# Reading a helical interface on a bacterial Zf-HC2 domain, one mutation at a time

The target is a Zf-HC2 domain-containing protein from Bacteria, and the sequence below may be one domain of it. The family takes its name from a putative zinc-finger motif built on histidine and cysteine.

Target sequence: MIRAHLQVDCNDEMQEKVLGVADGTISDEKIIQEVLEHLSMCKECFALYDNYFLLMEHPELDEQIEDDMLSLDFNIANNTFVPVTSSTHIIPPQVAVLAQPDVPAVEIEYPFKGSIIKIRIIYGTNQNIDISIYCNNDGIKIYLLTGSRFDIATVANGMAMFSSVEMGVILLLIDFKKVIRININK

The binder sits on a patch made mostly of target helices. Its middle is greasy and aromatic: Val21, Ile32, Leu36, Leu39, Phe46, Tyr49 and Phe53. Acidic residues surround it, namely Glu29, Glu37, Asp50 and Glu57, while Met1, Ile2 and Leu6 form a second oily area near the target's N-terminus.

The binder is a 65-residue minibinder that meets this patch with two helices.

Starting binder sequence: SEEELANIVDTVLTEVDEIYQEAIEEFGDTEEIRERYEFALEAIDSFYDHQRRIIRRRERRERRR

Modelled complex:
């Protein structure tokens, strides 16, 4: 009864409302109440709210951040990343998503500051993933936010890495300018 | 405003109390129900604190401009 009665819809529209309430861009009282009602019953969405709020509290976030969030969804099928597209999640044409059959890795390439940033996600042991970011600009800070984790890596020797990241919703903030949302469904 | 936020928080707290009272009556005071109730209370408290910080930060930025 309680689980069935308290199940809430965690669709894309709700997630956008959660993020907008977390960063203060949504101030409609009805939406704020709807979000709070959801967060009180959904640990995953509350963790997303809490971690995104922490990202927005970082002192460097008072500077300009790019408006467009890149959002990518993947399913895992036969140890392979399968991109998911929908009318609400369209991959921009300048972004390349490279996945191969029988290879438990996906690469995402996008233009940044006149060069290419490459993000490699590897499905590893214990159903966790490893995330490597390749960039020619050493010293760039990359923030990783998940429901269970808040972590920072600095690009050194062309790479930054996060090991043993749990699947689900993952936010990467690159150089305080680009937010990339990656959702990995088991 | 902070007053509107406090009203929203009070409303949701009331709803949460009612829902968990009904759950206790139907299923008994189980550990799962208690854990979910405690999570809901912690989430609401954290949300209230976070939203207050957003309101106050926005007011400080407007003063600086």
């Amino acid at each position: 009864m309680i689980r069935a009665h308290l199940q809430v819809d965690c669709n894309d529209e709700m997630q956008e409302k959660v993020l907008g309430v977390a960063d203060g861009t949504i101030s409609d009282e009805k939406i704020i109440q709807e979000v709070l009602e959801h967060l009180s019953m959904c640990k995953e969405c509350f963790a997303l709210y809490d971690n995104y709020f922490l990202l927005m509290e970082h002192p460097e976030l008072d500077e300009q951040i790019e408006d467009d969030m890149l959002s990518l969804d993947f399913n895992i099928a036969n140890n392979t990343f399968v991109p998911v597209t929908s009318s609400t999640h369209i991959i921009p044409p300048q972004v390349a998503v490279l996945a191969q059959p029988d290879v438990p890795a996906v690469e995402i390439e996008y233009p940044f500051k006149g060069s290419i940033i490459k993000i490699r996600i590897i499905y590893g042991t214990n159903q966790n993933i490893d995330i490597s970011i390749y960039c020619n600009n050493d010293g760039i800070k990359i923030y990783l936010l998940t429901g269970s984790r808040f972590d920072i890596a600095t690009v050194a020797n062309g790479m930054a890495m996060f090991s043993s990241v749990e699947m689900g919703v993952i936010l990467l903030l690159i150089d305080f300018k680009k937010v990339i949302r990656i959702n990995i469904n088991k | 405003s902070e007053e509107e936020l406090a009203n929203i928080v009070d409303t949701v707290l009331t709803e949460v109390d009612e829902i968990y009272q009904e759950a206790i009556e139907e299923f008994g005071d189980t550990e799962e129900i208690r854990e979910r109730y405690e999570f809901a209370l912690e989430a609401i408290d954290s949300f209230y604190d976070h939203q207050r910080r957003i309101i106050r930060r926005r007011e400080r930025r407007e003063r600086r401009r």

In helix 1, binder Ile8, Val12, Ile19 and Phe27 supply oily contacts. In helix 2, binder Phe47 reaches deepest into the greasy middle, flanked by Phe39, Ile44 and Ile54, while His50, Gln51, Arg53 and Arg57 make polar or charged contacts.

Structures and binding changes alike are a computer model's predictions, and nothing here has been measured. Each step is compared with the parent sequence, meaning the best design so far.

## 1. p.Ile8Tyr with p.Arg36Phe

The way I see it, p.Ile8Tyr with p.Arg36Phe is predicted to be a large loss for binding. Position 8 is in helix 1, where the parent's Ile8 packs against target Glu29, Ile32 and Gln33. Tyr8 keeps the first two and loses Gln33. Position 36 is in helix 2, where Arg36 has no steady contact; Phe36 gains target Ile2 and Leu6. Those new oily contacts do not rescue the pair. Tyrosine's larger side chain may fit poorly at position 8, but the two mutations came together, so neither can be blamed alone. The parent sequence stays as it was.

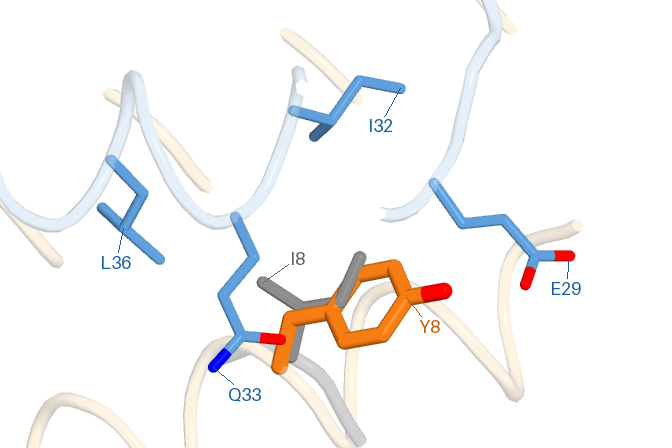
Close-up of p.Ile8Tyr near target Glu29, Ile32, Gln33 and Leu36, with the old side chain gray, the new one orange and the target's residues blue. Here and below, any dashes link polar atoms that lie close in one sampled model; the text counts only contacts that most of the models share.

## 2. p.Glu32Leu

Comment attached to p.Glu32Leu: seems to hurt binding, by a plain margin in the prediction. Position 32 is near the start of helix 2. Neither the parent's Glu32 nor the new Leu32 makes a steady contact with the target, so a charged side chain is exchanged for an oily one without a direct partner in either case. Elsewhere, binder Phe39 picks up target Met41, which would not by itself suggest a loss. The contacts leave this result unexplained. The parent sequence is kept.

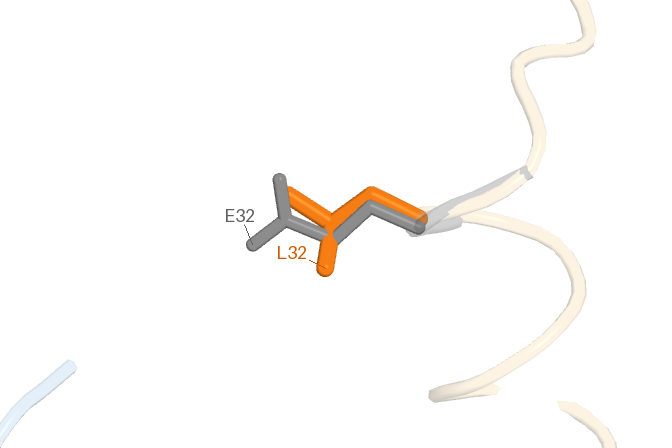
Close-up of p.Glu32Leu, with the old binder laid onto the new pose and no target residue close enough to be drawn.

## 3. p.Phe47Thr

Variant p.Phe47Thr -> predicted affinity parity. Position 47 is in the middle of helix 2, facing the greasy heart of the site. Phe47 touches target Val21, Ile32, Leu36, Leu39 and Tyr49; the much smaller Thr47 keeps only Leu36 and Tyr49. Binder Ile8 also loses its contact with target Ile32. So many lost contacts would normally suggest weaker binding, and nothing in the pose shows what makes up for them. With no predicted gain, the parent sequence keeps Phe47.

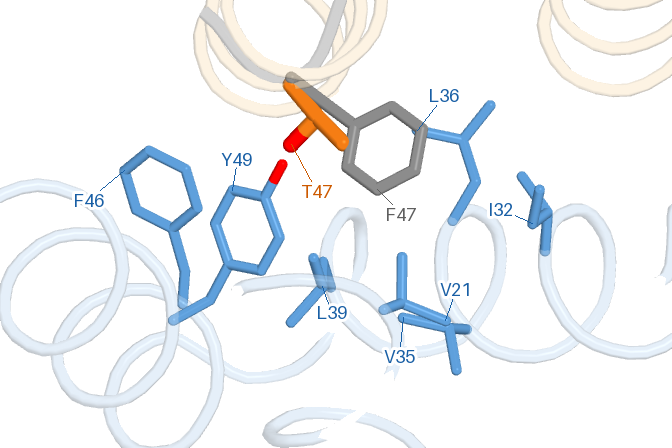
Close-up of p.Phe47Thr among target Val21, Ile32, Val35, Leu36, Leu39, Phe46 and Tyr49.

## 4. p.Phe47Ile

Following p.Phe47Ile, the complex with the target is predicted to be much less stable. This is the same central position, now given an oily side chain without an aromatic ring. Ile47 holds on to target Leu36, Leu39 and Tyr49 and adds Phe46, but gives up Val21 and Ile32. Nearby, binder His50 loses its hydrogen bond to target Asp50, which may contribute to the drop. Even so, Ile47 keeps more oily contacts than Thr47 did and is predicted to fare far worse, so counting neighbors is a poor guide here. Phe47 stays in the parent sequence.

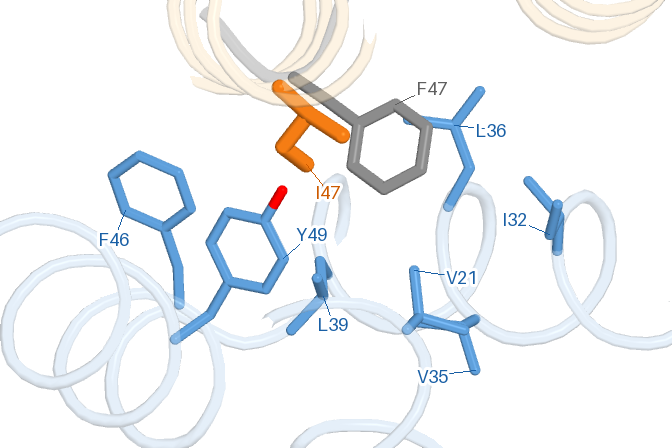
Close-up of p.Phe47Ile among target Val21, Ile32, Val35, Leu36, Leu39, Phe46 and Tyr49.

## 5. p.Ala43Val with p.His50Arg

Effect on affinity, p.Ala43Val with p.His50Arg: beneficial, according to the prediction. Both positions are in helix 2. Ala43 touches only target Phe46, whereas the larger Val43 also reaches Leu39 and Ser40. At position 50, His50 packs on target Tyr49 and Phe53 and hydrogen-bonds to Asp50. Arg50 keeps both aromatic neighbors and forms a salt bridge with Asp50. There is a cost, since binder Ile44 loses target Leu36 and Ser40.

A likely reason for the gain is added oily surface at 43, a positive charge facing an acid at 50, or both; the pair cannot be separated. Both mutations are carried forward, and this design becomes the parent sequence.

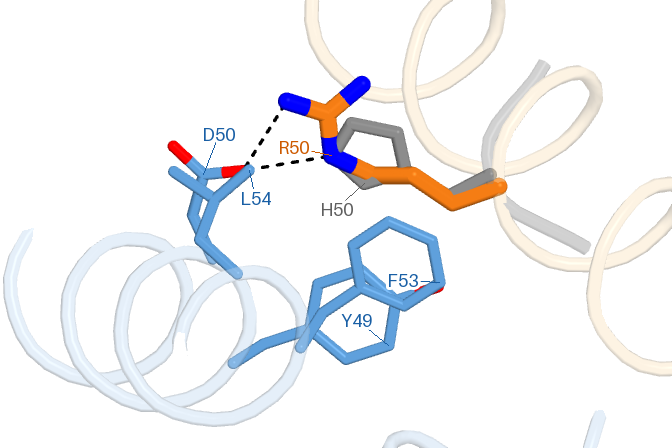
Close-up of p.His50Arg near target Tyr49, Asp50, Phe53 and Leu54.

## 6. p.Arg53Met with p.Arg57Leu

In this model, p.Arg53Met with p.Arg57Leu appears to leave the binder much worse at binding the target. These positions lie further along helix 2, beside an acidic edge of the site. In the parent, Arg53 packs on target Phe53 and pairs with Glu57, and Arg57 pairs with Glu57 too. The model does not settle on a dependable placement for Met53 or Leu57, so their new contacts cannot be read. What is certain is that neither can form a salt bridge, and losing two positive charges near Glu57 may explain part of the result. The parent sequence keeps both arginines.

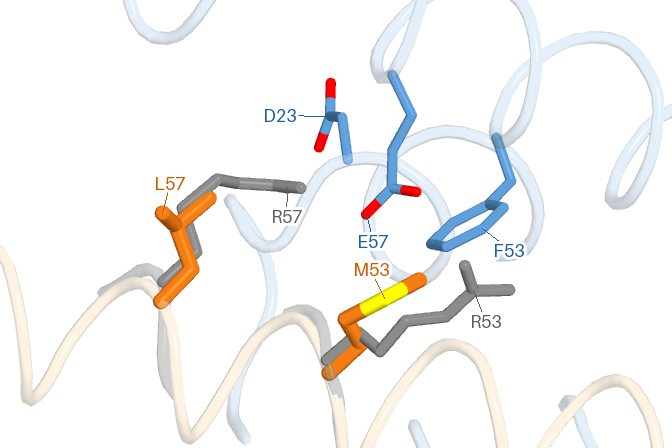
Close-up of p.Arg53Met and p.Arg57Leu, with the variant laid onto the earlier design's pose, near target Asp23, Phe53 and Glu57.

## 7. p.Ser46Arg

The way I see it, p.Ser46Arg is predicted to be a non-event for binding. Position 46 is in helix 2, next to the central Phe47. Ser46 packs on target Phe46, and Arg46 does the same while adding a salt bridge with target Asp50. That looks like an improvement on paper. However, the parent's Arg50 already pairs with Asp50, so a second positive charge may have little left to add. The parent sequence retains Ser46.

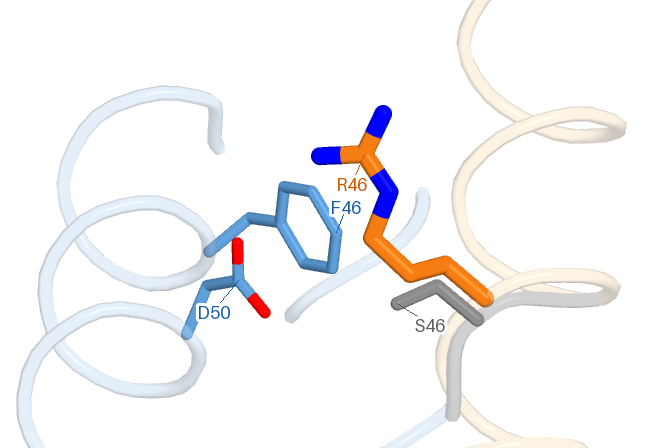
Close-up of p.Ser46Arg near target Phe46 and Asp50.

## 8. p.Ile8Phe with p.Arg64Lys

Comment attached to p.Ile8Phe with p.Arg64Lys: seems to hurt binding badly, as predicted. Phe8 keeps all three of Ile8's partners, target Glu29, Ile32 and Gln33, and adds Leu36. Around it, though, binder Glu4 moves off target Glu29 and Val12 loses Leu36, while Glu15 gains a hydrogen bond to Gln33. Position 64, near the end of helix 2, has no steady contact as either arginine or lysine.

The larger ring at position 8 may be crowding its neighbors, a reading that also fits the tyrosine tried there. Both aromatics arrived with a second mutation, so this remains tentative. The parent sequence is unchanged.

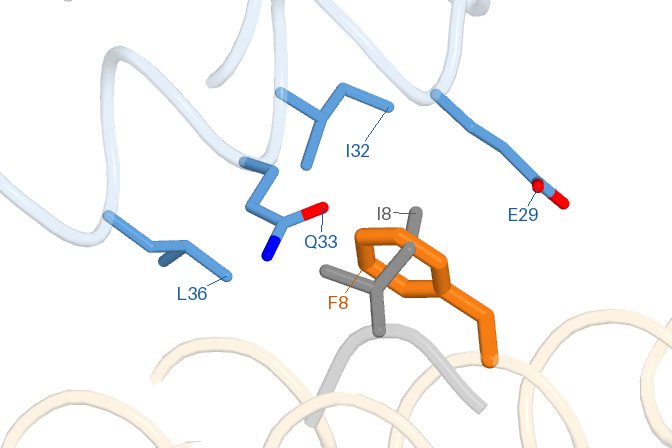
Close-up of p.Ile8Phe near target Glu29, Ile32, Gln33 and Leu36.

## 9. p.Val9Tyr with p.Gln51Val

Variant p.Val9Tyr with p.Gln51Val -> predicted affinity loss, and a large one. Val9, in helix 1, makes only marginal contact with target Leu36. Gln51, in helix 2, does more: its side chain hydrogen-bonds to target Tyr49 and to the backbone of target Val21. Neither Tyr9 nor Val51 is placed reliably. Valine's side chain cannot form hydrogen bonds, so losing those two links is a plausible cause, although Tyr9 may share the blame. Val9 and Gln51 remain in the parent sequence.

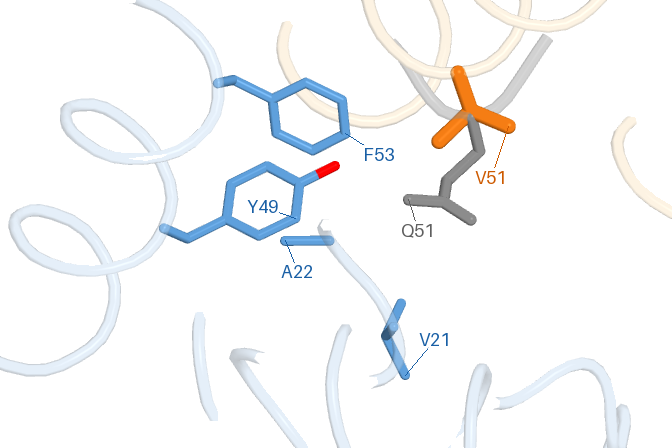
Close-up of p.Gln51Val near target Val21, Ala22, Tyr49 and Phe53.

## 10. p.Arg53Ile with p.Arg57Asn

Following p.Arg53Ile with p.Arg57Asn, the complex with the target is predicted to be about equally stable. Ile53 still packs on target Phe53 but cannot pair with Glu57. Asn57 replaces the other salt bridge with a hydrogen bond to Glu57. Binder Arg36 also drops its contact with target Leu6.

Both arginines are gone here, as they were with methionine and leucine, yet the predicted outcome is far milder. Keeping a polar partner for Glu57 may be what helps, though the paired mutations cannot prove it. The parent sequence is retained.

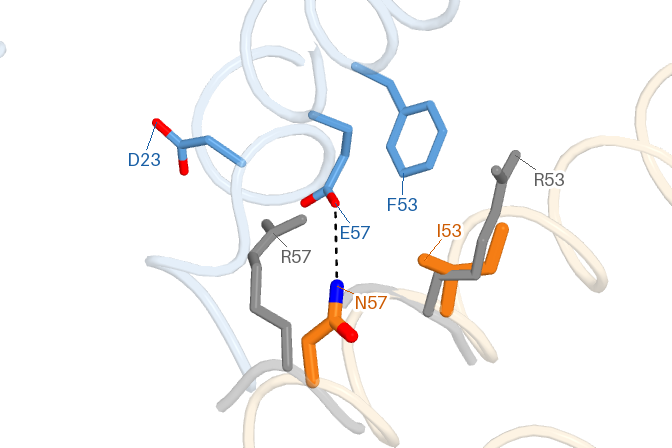
Close-up of p.Arg53Ile and p.Arg57Asn near target Asp23, Phe53 and Glu57.

## 11. p.Arg36Glu

Effect on affinity, p.Arg36Glu: none expected. In the current parent, Arg36 packs on target Leu6. Glu36 exchanges that contact for target Met1 and Ile2, and its side chain hydrogen-bonds to the backbone of Ile2. Binder Glu32 also comes to rest on Met1. The new contacts may simply offset the lost one, even with the side chain's charge reversed. Arg36 stays in the parent sequence.

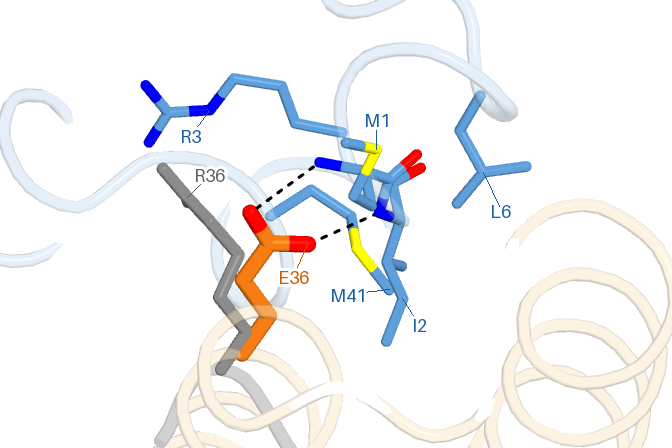
Close-up of p.Arg36Glu near target Met1, Ile2, Arg3, Leu6 and Met41.

## 12. p.Val9Tyr with p.Val12Lys

In this model, p.Val9Tyr with p.Val12Lys appears to leave the binder worse at binding the target. Both positions are in helix 1. Tyr9 finds no steady contact. Val12 packs on target Leu36 and Glu37, while Lys12 keeps only Leu36, so its positive charge gains no visible pairing with Glu37. Binder Ile8 also loses target Ile32, and Ala40 loses Ser40. Putting a charge where an oily side chain had been packing may be unfavorable, but Tyr9 could be responsible as well. The parent sequence keeps both valines.

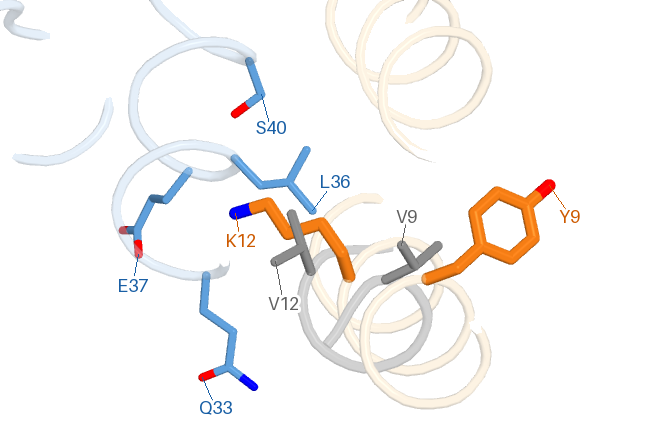
Close-up of p.Val12Lys and p.Val9Tyr near target Gln33, Leu36, Glu37 and Ser40.

## 13. p.Phe47Asn

The way I see it, p.Phe47Asn is predicted to be a large loss for binding. The mutation returns to the central position, where Phe47 touches target Val21, Ile32, Leu36, Leu39 and Tyr49. The model gives no trustworthy placement for Asn47, so its replacement contacts are unknown. A polar amide seems a weak substitute for an aromatic ring in such oily surroundings. Polarity cannot be the whole story, however, because threonine was predicted to match phenylalanine in the earlier parent. Phe47 is kept.

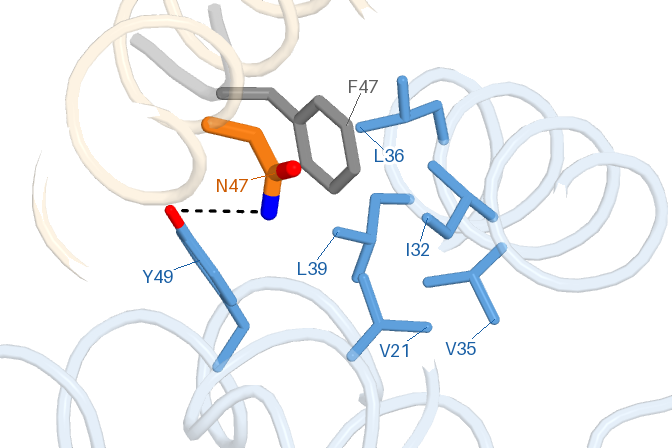
Close-up of p.Phe47Asn among target Val21, Ile32, Val35, Leu36, Leu39 and Tyr49.

## 14. p.Phe47Tyr with p.Ile54Val

Comment attached to p.Phe47Tyr with p.Ile54Val: seems to hurt binding severely, in the model's prediction. Tyr47 retains an aromatic ring but adds a polar hydroxyl group. Val54 is a slightly smaller version of Ile54, which packs on target Ala22 and Phe53 in the parent. Neither new side chain has a dependable position, so the contacts do not reveal the cause or divide it between the two. The parent sequence keeps Phe47 and Ile54.

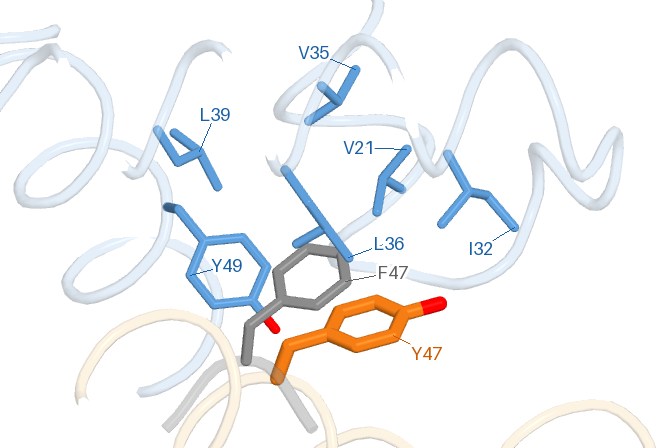
Close-up of p.Phe47Tyr among target Val21, Ile32, Val35, Leu36, Leu39 and Tyr49.

## 15. p.Ser1Gly

Variant p.Ser1Gly -> predicted affinity gain. Position 1 is in the loop at the binder's N-terminus. Serine has no steady contact with the target there, and neither does glycine, which has no side chain beyond a hydrogen. No change in contacts accounts for the improvement, so it offers little to generalize. The mutation is carried forward, and the design with Gly1, Val43 and Arg50 is now the parent sequence.

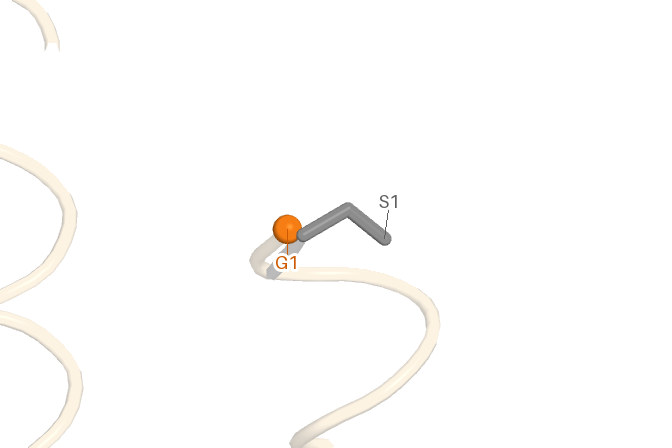
Close-up of p.Ser1Gly, with no target residue close enough to be drawn.

## 16. p.Ala40Val

Following p.Ala40Val, the complex with the target is predicted to be less stable. Position 40 is in helix 2, where both Ala40 and Val40 pack on target Ser40. The differences lie in helix 1: binder Ile19 loses target Met41, Tyr20 loses Leu6, and Phe27 loses Ile2. Valine's extra bulk may disturb how the binder settles, though the contacts show only the losses and not their cause. Ala40 stays, and the parent sequence is unchanged.

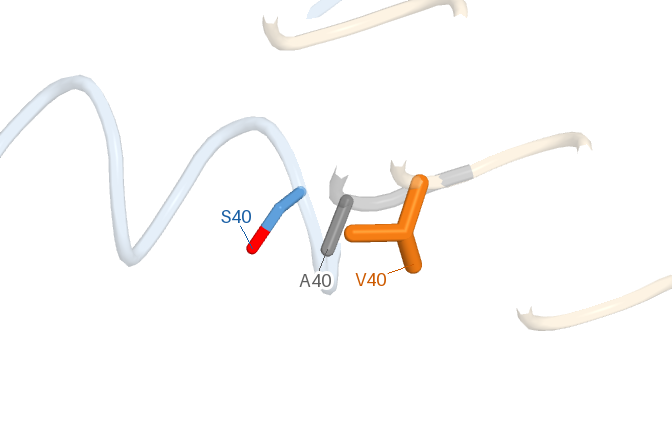
Close-up of p.Ala40Val near target Ser40.

## The final design

The best design overall is the starting binder with p.Ser1Gly, p.Ala43Val and p.His50Arg. It is predicted to bind better than the start, with a confidently modelled interface.

Final binder sequence: GEEELANIVDTVLTEVDEIYQEAIEEFGDTEEIRERYEFALEVIDSFYDRQRRIIRRRERRERRR

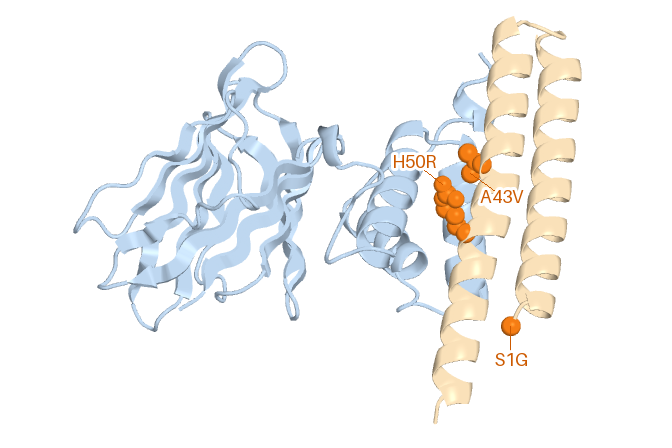
The whole final complex, with the target pale blue, the binder pale orange and the side chains that differ from the start shown as orange spheres.

## What this target wants from a binder

The predictions favor an oily center with well-placed polar contacts around it. Position 47 matters most clearly. Phenylalanine is the safest choice there: isoleucine and asparagine are each predicted to be far worse alone, and tyrosine is far worse alongside p.Ile54Val. Threonine's parity is an unexplained exception, seen only before positions 43 and 50 changed.

In helix 1, the predictions favor isoleucine at position 8 over the larger aromatics, and an oily valine at position 12 over lysine. Both lessons rest on paired mutations. In helix 2, small alanine is preferred at position 40, beside target Ser40. Valine at 43 and arginine at 50 do well together, reaching the oily surface and target Asp50, but their separate shares are unknown. A further arginine at 46 is not expected to help.

Gln51 looks worth keeping for its side-chain hydrogen bonds, although its only test included Tyr9. Near target Glu57, the arginines at 53 and 57 can apparently give way to isoleucine and asparagine, but not to methionine and leucine, which hints that position 57 should stay polar. Position 36 tolerates either charge.

Finally, contacts are not everything. Glu32 is favored over leucine, and Gly1 over serine, without a visible reason at the interface. What to avoid, on these predictions, is extra bulk at positions 8 and 40, loss of the phenylalanine at 47, and the assumption that one more contact or salt bridge must mean tighter binding.